The binder covers a surface of a Lacticaseibacillus DUF2642 domain-containing protein where the N-terminal segment, a short helix and a loop between strands lie together. Hydrophobic side chains and exposed backbone groups share this patch, with charged residues around them. The binder is a helical, 93-residue minibinder.

Target sequence: MLMAQRTTEIISILEDALLTKRPVQIHTIDKRKLHGVIDAITPGQVKPYADRSTVTITTAKGETRVQEYAIAKIAWA

Starting binder sequence: SNIDLSRLSREQQQRLVQIMRRHLQRLLREARRSGSRAARRRARRALRRYHRILEQMEDEELPDQFWGHFDMDELRELLFEDEEEEEEEEEEQ

All structures and binding effects described here are computed predictions, not measurements. Each candidate is made from the parent, meaning the best design so far, and every replacement is in the binder.

## Asp73→Ala/Arg76→Gln

In the binder's fourth helix, Asp73 forms a salt bridge with target Arg6 and hydrogen-bonds to Thr7. Binder Arg76 bonds to target Thr7 and the Ile71 backbone while resting against Ile10 and Ala72. With both replaced, predicted binding is far worse. No reliable pose emerges. Losing this polar network is a plausible cause, though the two effects cannot be separated.

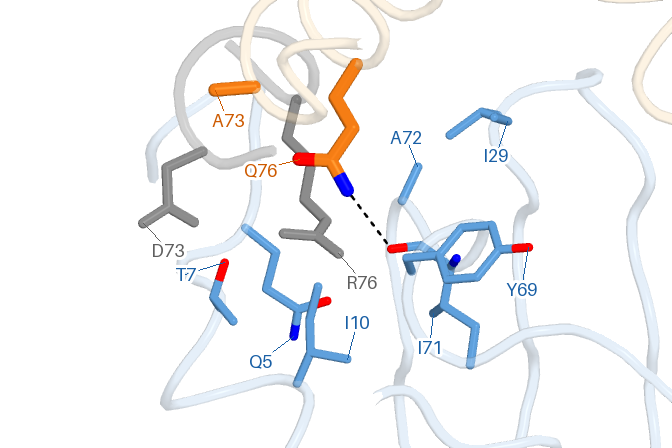
Asp73→Ala/Arg76→Gln near target Thr7, Ile10 and Ile71, with old side chains gray, new ones orange and target residues blue. Each close-up shows one of several predicted models, with close polar atoms joined by dashes; the discussion ignores those that don't recur across predictions.

## Glu55→Asp/Asp73→Asn

Binder Glu55, in the second helix, pairs with target Arg32 but lies near the like-charged Asp30, while binder Asp73 holds target Arg6 and Thr7. The model suggests these replacements leave recognition about intact, and the parent stays. Asp55 makes no lasting contact. Asn73 loses the salt bridge but keeps the bonds to target Thr7, suggesting that hydrogen bonding matters more than charge here.

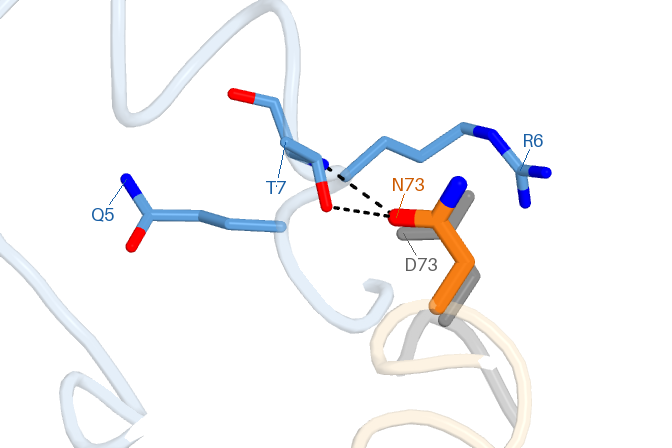
Asp73→Asn beside target Gln5, Arg6 and Thr7.

## Met72→Leu

Met72, in the binder's fourth helix, leans on target Tyr69. Relative to the parent, leucine hardly alters the predicted association and is not kept. It meets the same ring, so either hydrophobic side chain seems adequate.

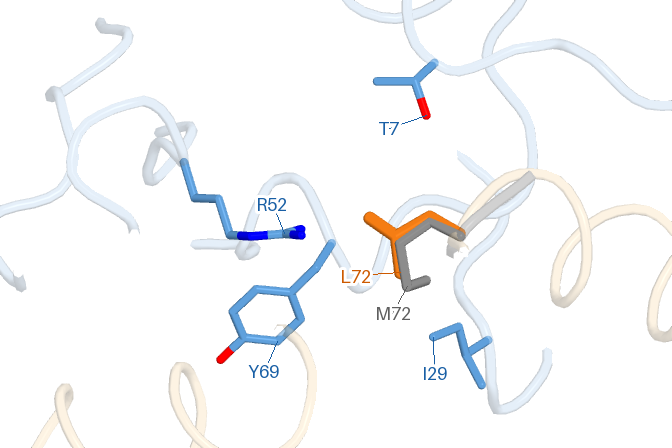
Met72→Leu with target Ile29, Arg52 and Tyr69.

## Asp64→Glu/Met72→Leu

Asp64, in the binder's third helix, only grazes target Val46, Arg52 and Tyr69, the ring that binder Met72 contacts. The pair is predicted to be binding-neutral and is set aside. Glu64 reaches the backbone of target Gln45 and Val46, and binder Leu72 adds contact with target Arg52. The extra contacts bring no evident benefit.

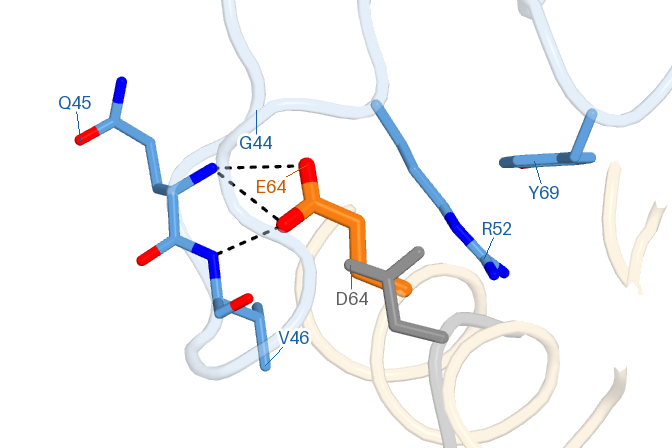
Asp64→Glu near target Gly44, Gln45 and Val46.

## His51→Tyr

His51, in the binder's second helix, sits against target Ile29, Asp30 and Ala70. Compared with the parent, the tyrosine version comes out better in the prediction and becomes the new parent. Tyr51 retains those neighbours and hydrogen-bonds to target Arg32, while binder Trp67 gains a bond to target Tyr69. The larger aromatic ring may fill this site more snugly.

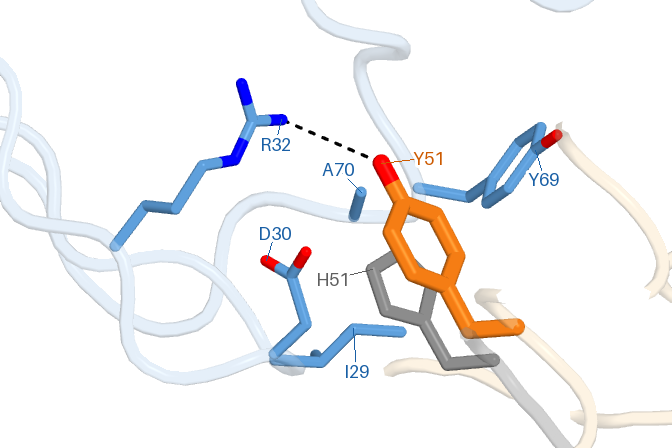
His51→Tyr among target Ile29, Asp30, Arg32 and Ala70.

## Asp73→Leu/Glu81→Leu

Binder Asp73 touches target Arg6 and hydrogen-bonds to Thr7, and Glu81, further along the same binder helix, touches target Met3. Under these replacements, modelled binding is far worse, with no dependable pose. Leucine, like alanine, lacks the hydrogen-bonding groups of aspartate and asparagine. That could explain the results at position 73, although each involves a second replacement.

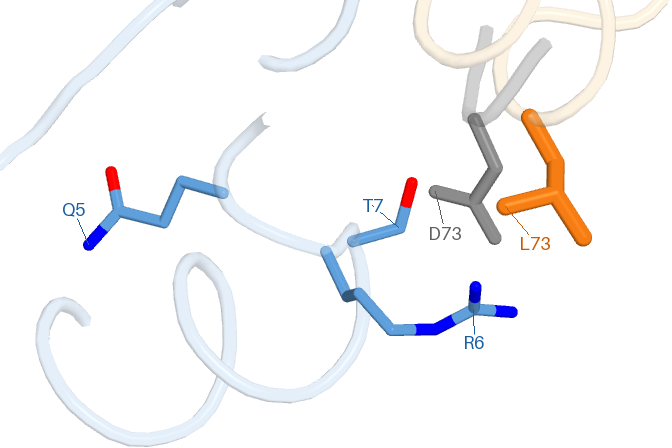
Asp73→Leu beside target Gln5, Arg6 and Thr7.

## Tyr51→Gln/Glu81→Tyr

Binder Tyr51 contacts target Ile29, Asp30, Arg32 and Ala70, and binder Glu81 meets target Met3. According to the model, this pair probably impairs recognition severely. The binder shifts, and its Gln51 lies against target Tyr69 instead, while its Tyr81 still reaches target Met3. Removing the ring at position 51 may unseat the helix, but that replacement is not tested alone.

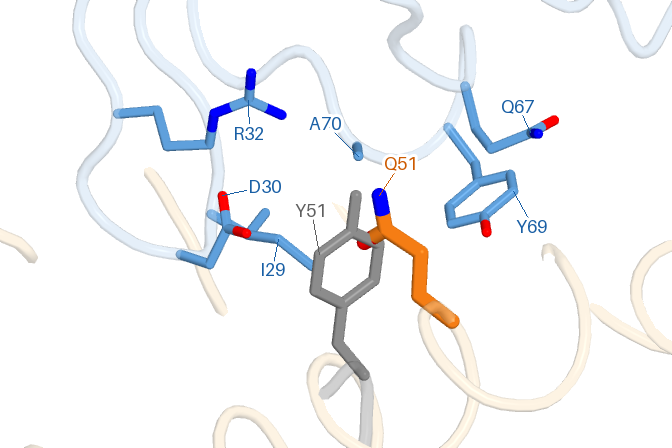
Tyr51→Gln with target Ile29, Asp30, Tyr69 and Ala70.

## Met72→Leu alongside Tyr51

Binder Met72 still rests on target Tyr69 in the current parent. Leucine leaves the computed association about the same, so methionine stays. Leu72 touches target Arg52 and Tyr69. Binder Tyr51 loses its bond to target Arg32 at no clear cost, hinting that its ring matters more than that bond.

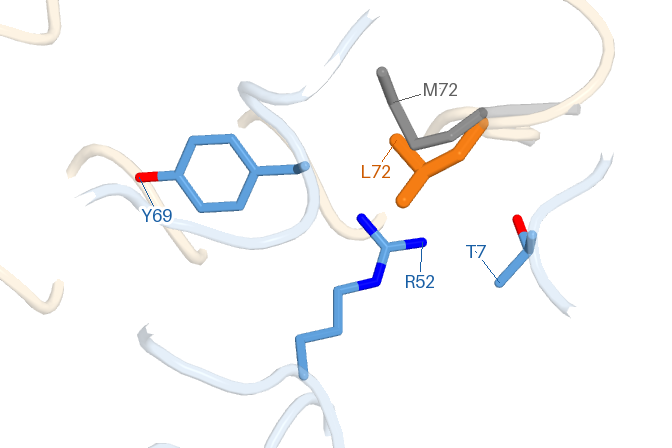
Met72→Leu near target Thr7, Arg52 and Tyr69.

## Glu55→Arg

In this parent, binder Glu55 only brushes target Gln67 and Tyr69. Reversing its charge is expected to be roughly neutral for binding and is not carried forward. Arg55 forms a salt bridge with target Asp30 but approaches the positive target Arg32, so attraction and repulsion may cancel.

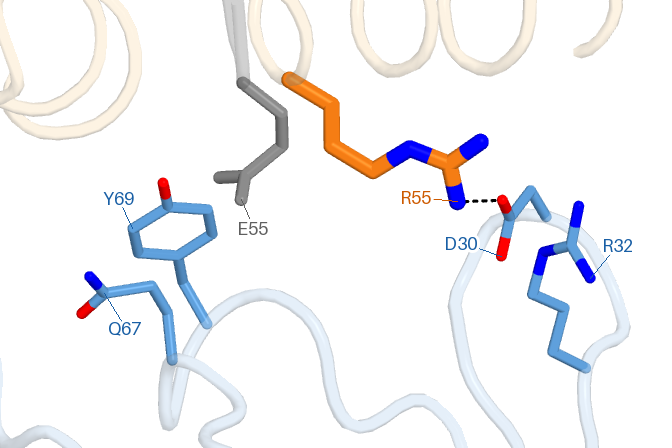
Glu55→Arg beside target Asp30 and Arg32.

## Tyr51→Glu/Glu81→Leu

These replacements remove the binder ring that covers target Ile29, Asp30 and Ala70, and the glutamate touching target Met3. Set against the parent, the candidate fares far worse in the model. Glu51 still meets target Ile29 but brings negative charge close to Asp30, and binder Leu81 finds no stable partner. Repulsion and lost packing could both contribute.

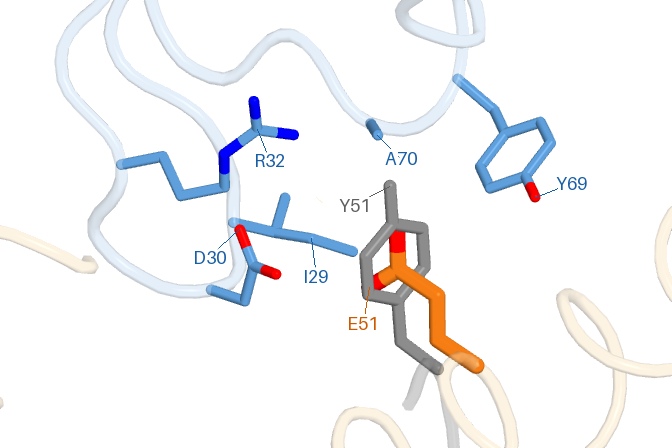
Tyr51→Glu among target Ile29, Asp30, Arg32 and Ala70.

## Arg48→Glu/Tyr51→Met

Arg48, in the binder's second helix, hydrogen-bonds to the backbone of target Ile29 and lies along Asp30 and Lys31. Binder Tyr51 covers the same loop and target Ala70. With both changed, predicted binding is much worse. Met51 keeps the tyrosine's packing partners, but Glu48 loses the backbone bond and touches only the acidic target Asp30. Either that loss or the missing aromatic ring could be responsible.

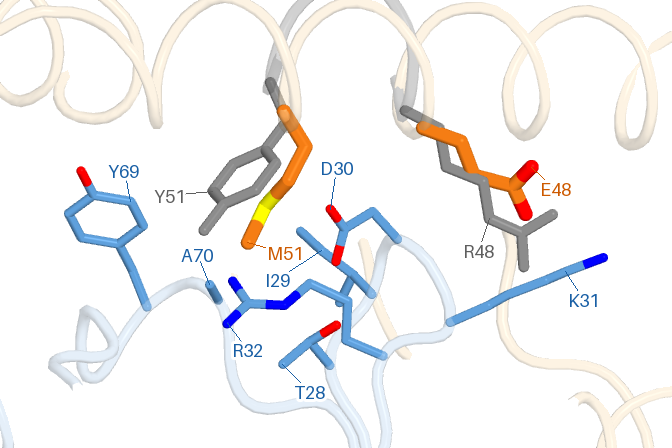
Arg48→Glu/Tyr51→Met around target Ile29, Asp30, Lys31 and Ala70.

## Glu61→Thr/Phe80→Trp

Glu61, in the binder's third helix, skims target Val46, and Phe80, in its fourth, contacts target Ile29 and Ala72. The model indicates that this pair probably impairs recognition. Thr61 settles against target Val46, while binder Trp80 meets target Leu2, Ala4 and Lys73. Binder Leu47 loses target Ile29, and binder Trp67 its bond to target Tyr69. The bulkier ring may disturb the fit, though its effect is not isolated.

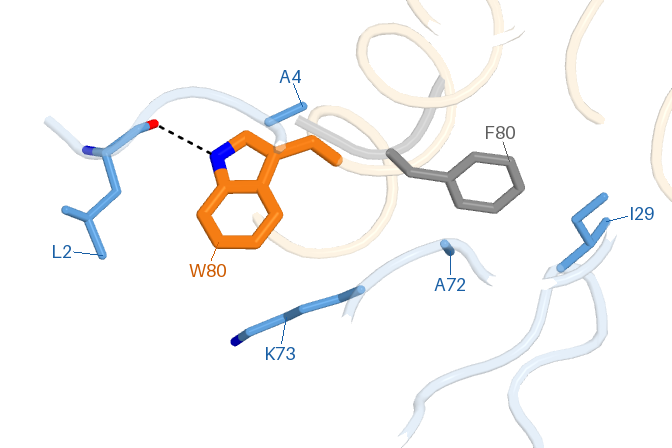
Phe80→Trp with target Leu2, Ala4, Ile29 and Lys73.

## Arg48→Leu

This time Arg48 changes alone, removing a side chain that bonds to the target's Ile29 backbone but sits near its positive Lys31. Relative to the parent, the predicted association weakens. Leu48 touches target Ile29, yet its side chain cannot donate a hydrogen bond. As with glutamate, escaping the like charge apparently fails to repay the lost bond.

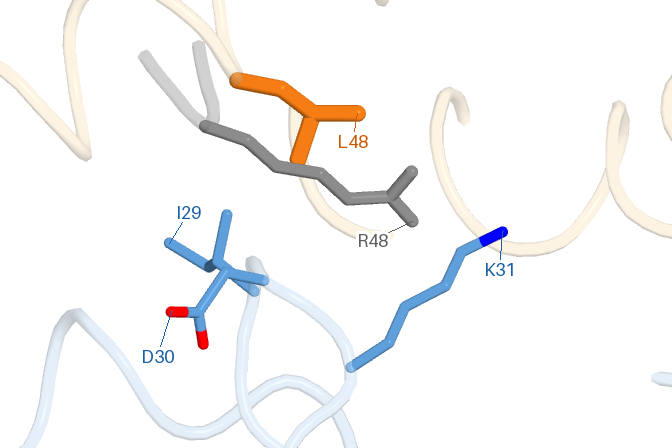
Arg48→Leu beside target Ile29, Asp30 and Lys31.

## Asp64→His/Gly68→Ala

Asp64 and Gly68, in the binder's third helix, make only glancing contact around target Tyr49 and Arg52. For this binder, the pair is predicted to help binding, and both replacements enter the parent. His64 now lies against those target residues, and binder Gln65 also gains contact with target Tyr49. Ala68 remains peripheral but may steady the helix, so either replacement could supply the gain.

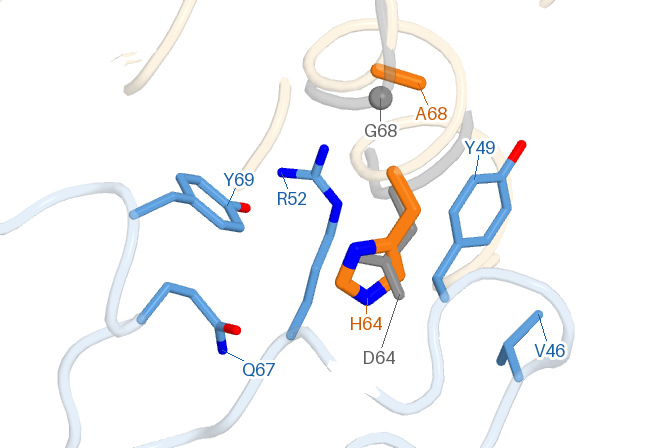
Asp64→His/Gly68→Ala near target Tyr49, Arg52 and Tyr69.

## Pro63→Gly/Trp67→Phe

In the same binder helix, Pro63 scarcely reaches target Tyr69, while Trp67 contacts target Ile29 and Tyr69 and hydrogen-bonds to the latter. The computed comparison favors this candidate, which becomes the parent. Phe67 keeps both packing partners without the bond, and Gly63 stays marginal. Binder Glu60 gains a salt bridge to target Arg65 and a hydrogen bond to target Gln67. A smaller ring, a freer backbone or both may let the helix settle differently.

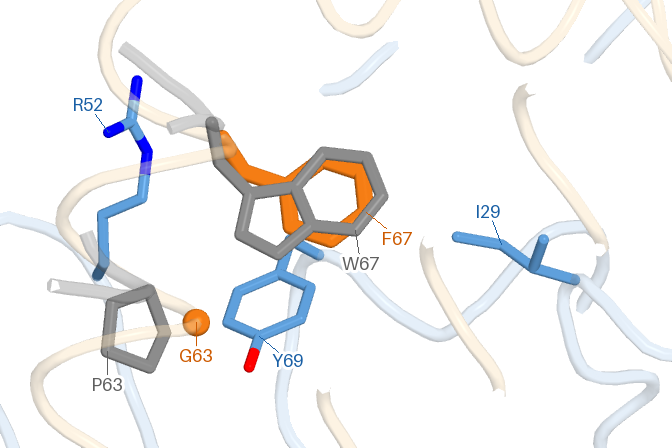
Pro63→Gly/Trp67→Phe with target Ile29, Arg52 and Tyr69.

## Arg76→Lys

Binder Arg76 bonds to target Thr7 and the backbones of Glu68 and Ile71, and nestles against Ile10 and Ala72. With lysine, predicted binding is far worse, so arginine stays. Lys76 retains only the target Ile71 bond and Ala72 contact. Since the charge is unchanged, the site probably depends on arginine's broad guanidinium group bridging separate acceptors.

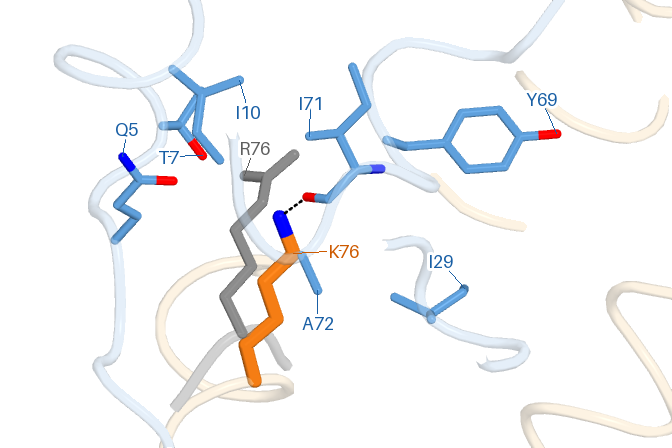
Arg76→Lys among target Thr7, Ile10, Ile71 and Ala72.

## What the target wants

The best design carries His51→Tyr/Pro63→Gly/Asp64→His/Trp67→Phe/Gly68→Ala. It is predicted to bind far better than the starting design, with a confidently modelled interface.

Final binder sequence: SNIDLSRLSREQQQRLVQIMRRHLQRLLREARRSGSRAARRRARRALRRYYRILEQMEDEELGHQFFAHFDMDELRELLFEDEEEEEEEEEEQ

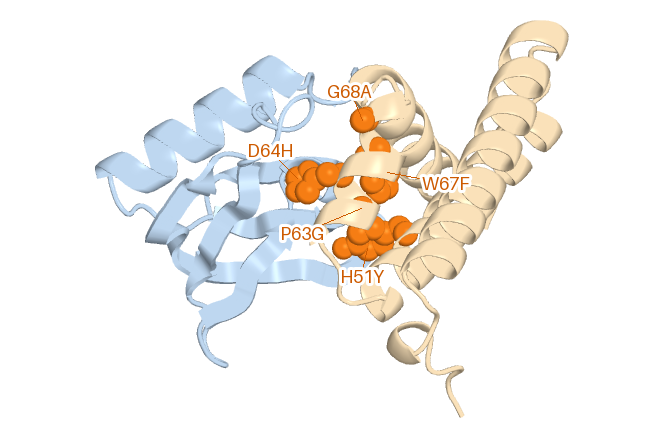
The final complex, with the target pale blue, the binder pale orange and side chains that differ from the start as orange spheres.

The predictions favor aromatic and hydrophobic cover over target Ile29, Tyr69 and Ala70: tyrosine at binder position 51, phenylalanine at 67, and methionine or leucine at 72. Around this sit polar anchors: arginine at 48 for the target's Ile29 backbone, arginine at 76 to bridge target Thr7 and the Glu68 and Ile71 backbones, and aspartate or asparagine at 73 for target Thr7. In the binder's third helix, His64 with Ala68 and Gly63 with Phe67 are supported as pairs, extending contact toward target Tyr49 and Arg65.

The predictions disfavor lysine at binder position 76 and leucine at 48. Paired replacements also caution against nonpolar residues at 73, nonaromatic residues at 51, glutamate at 48 and tryptophan at 80. Above all, they favor adding packing while keeping the hydrogen bonds to the target's exposed backbone.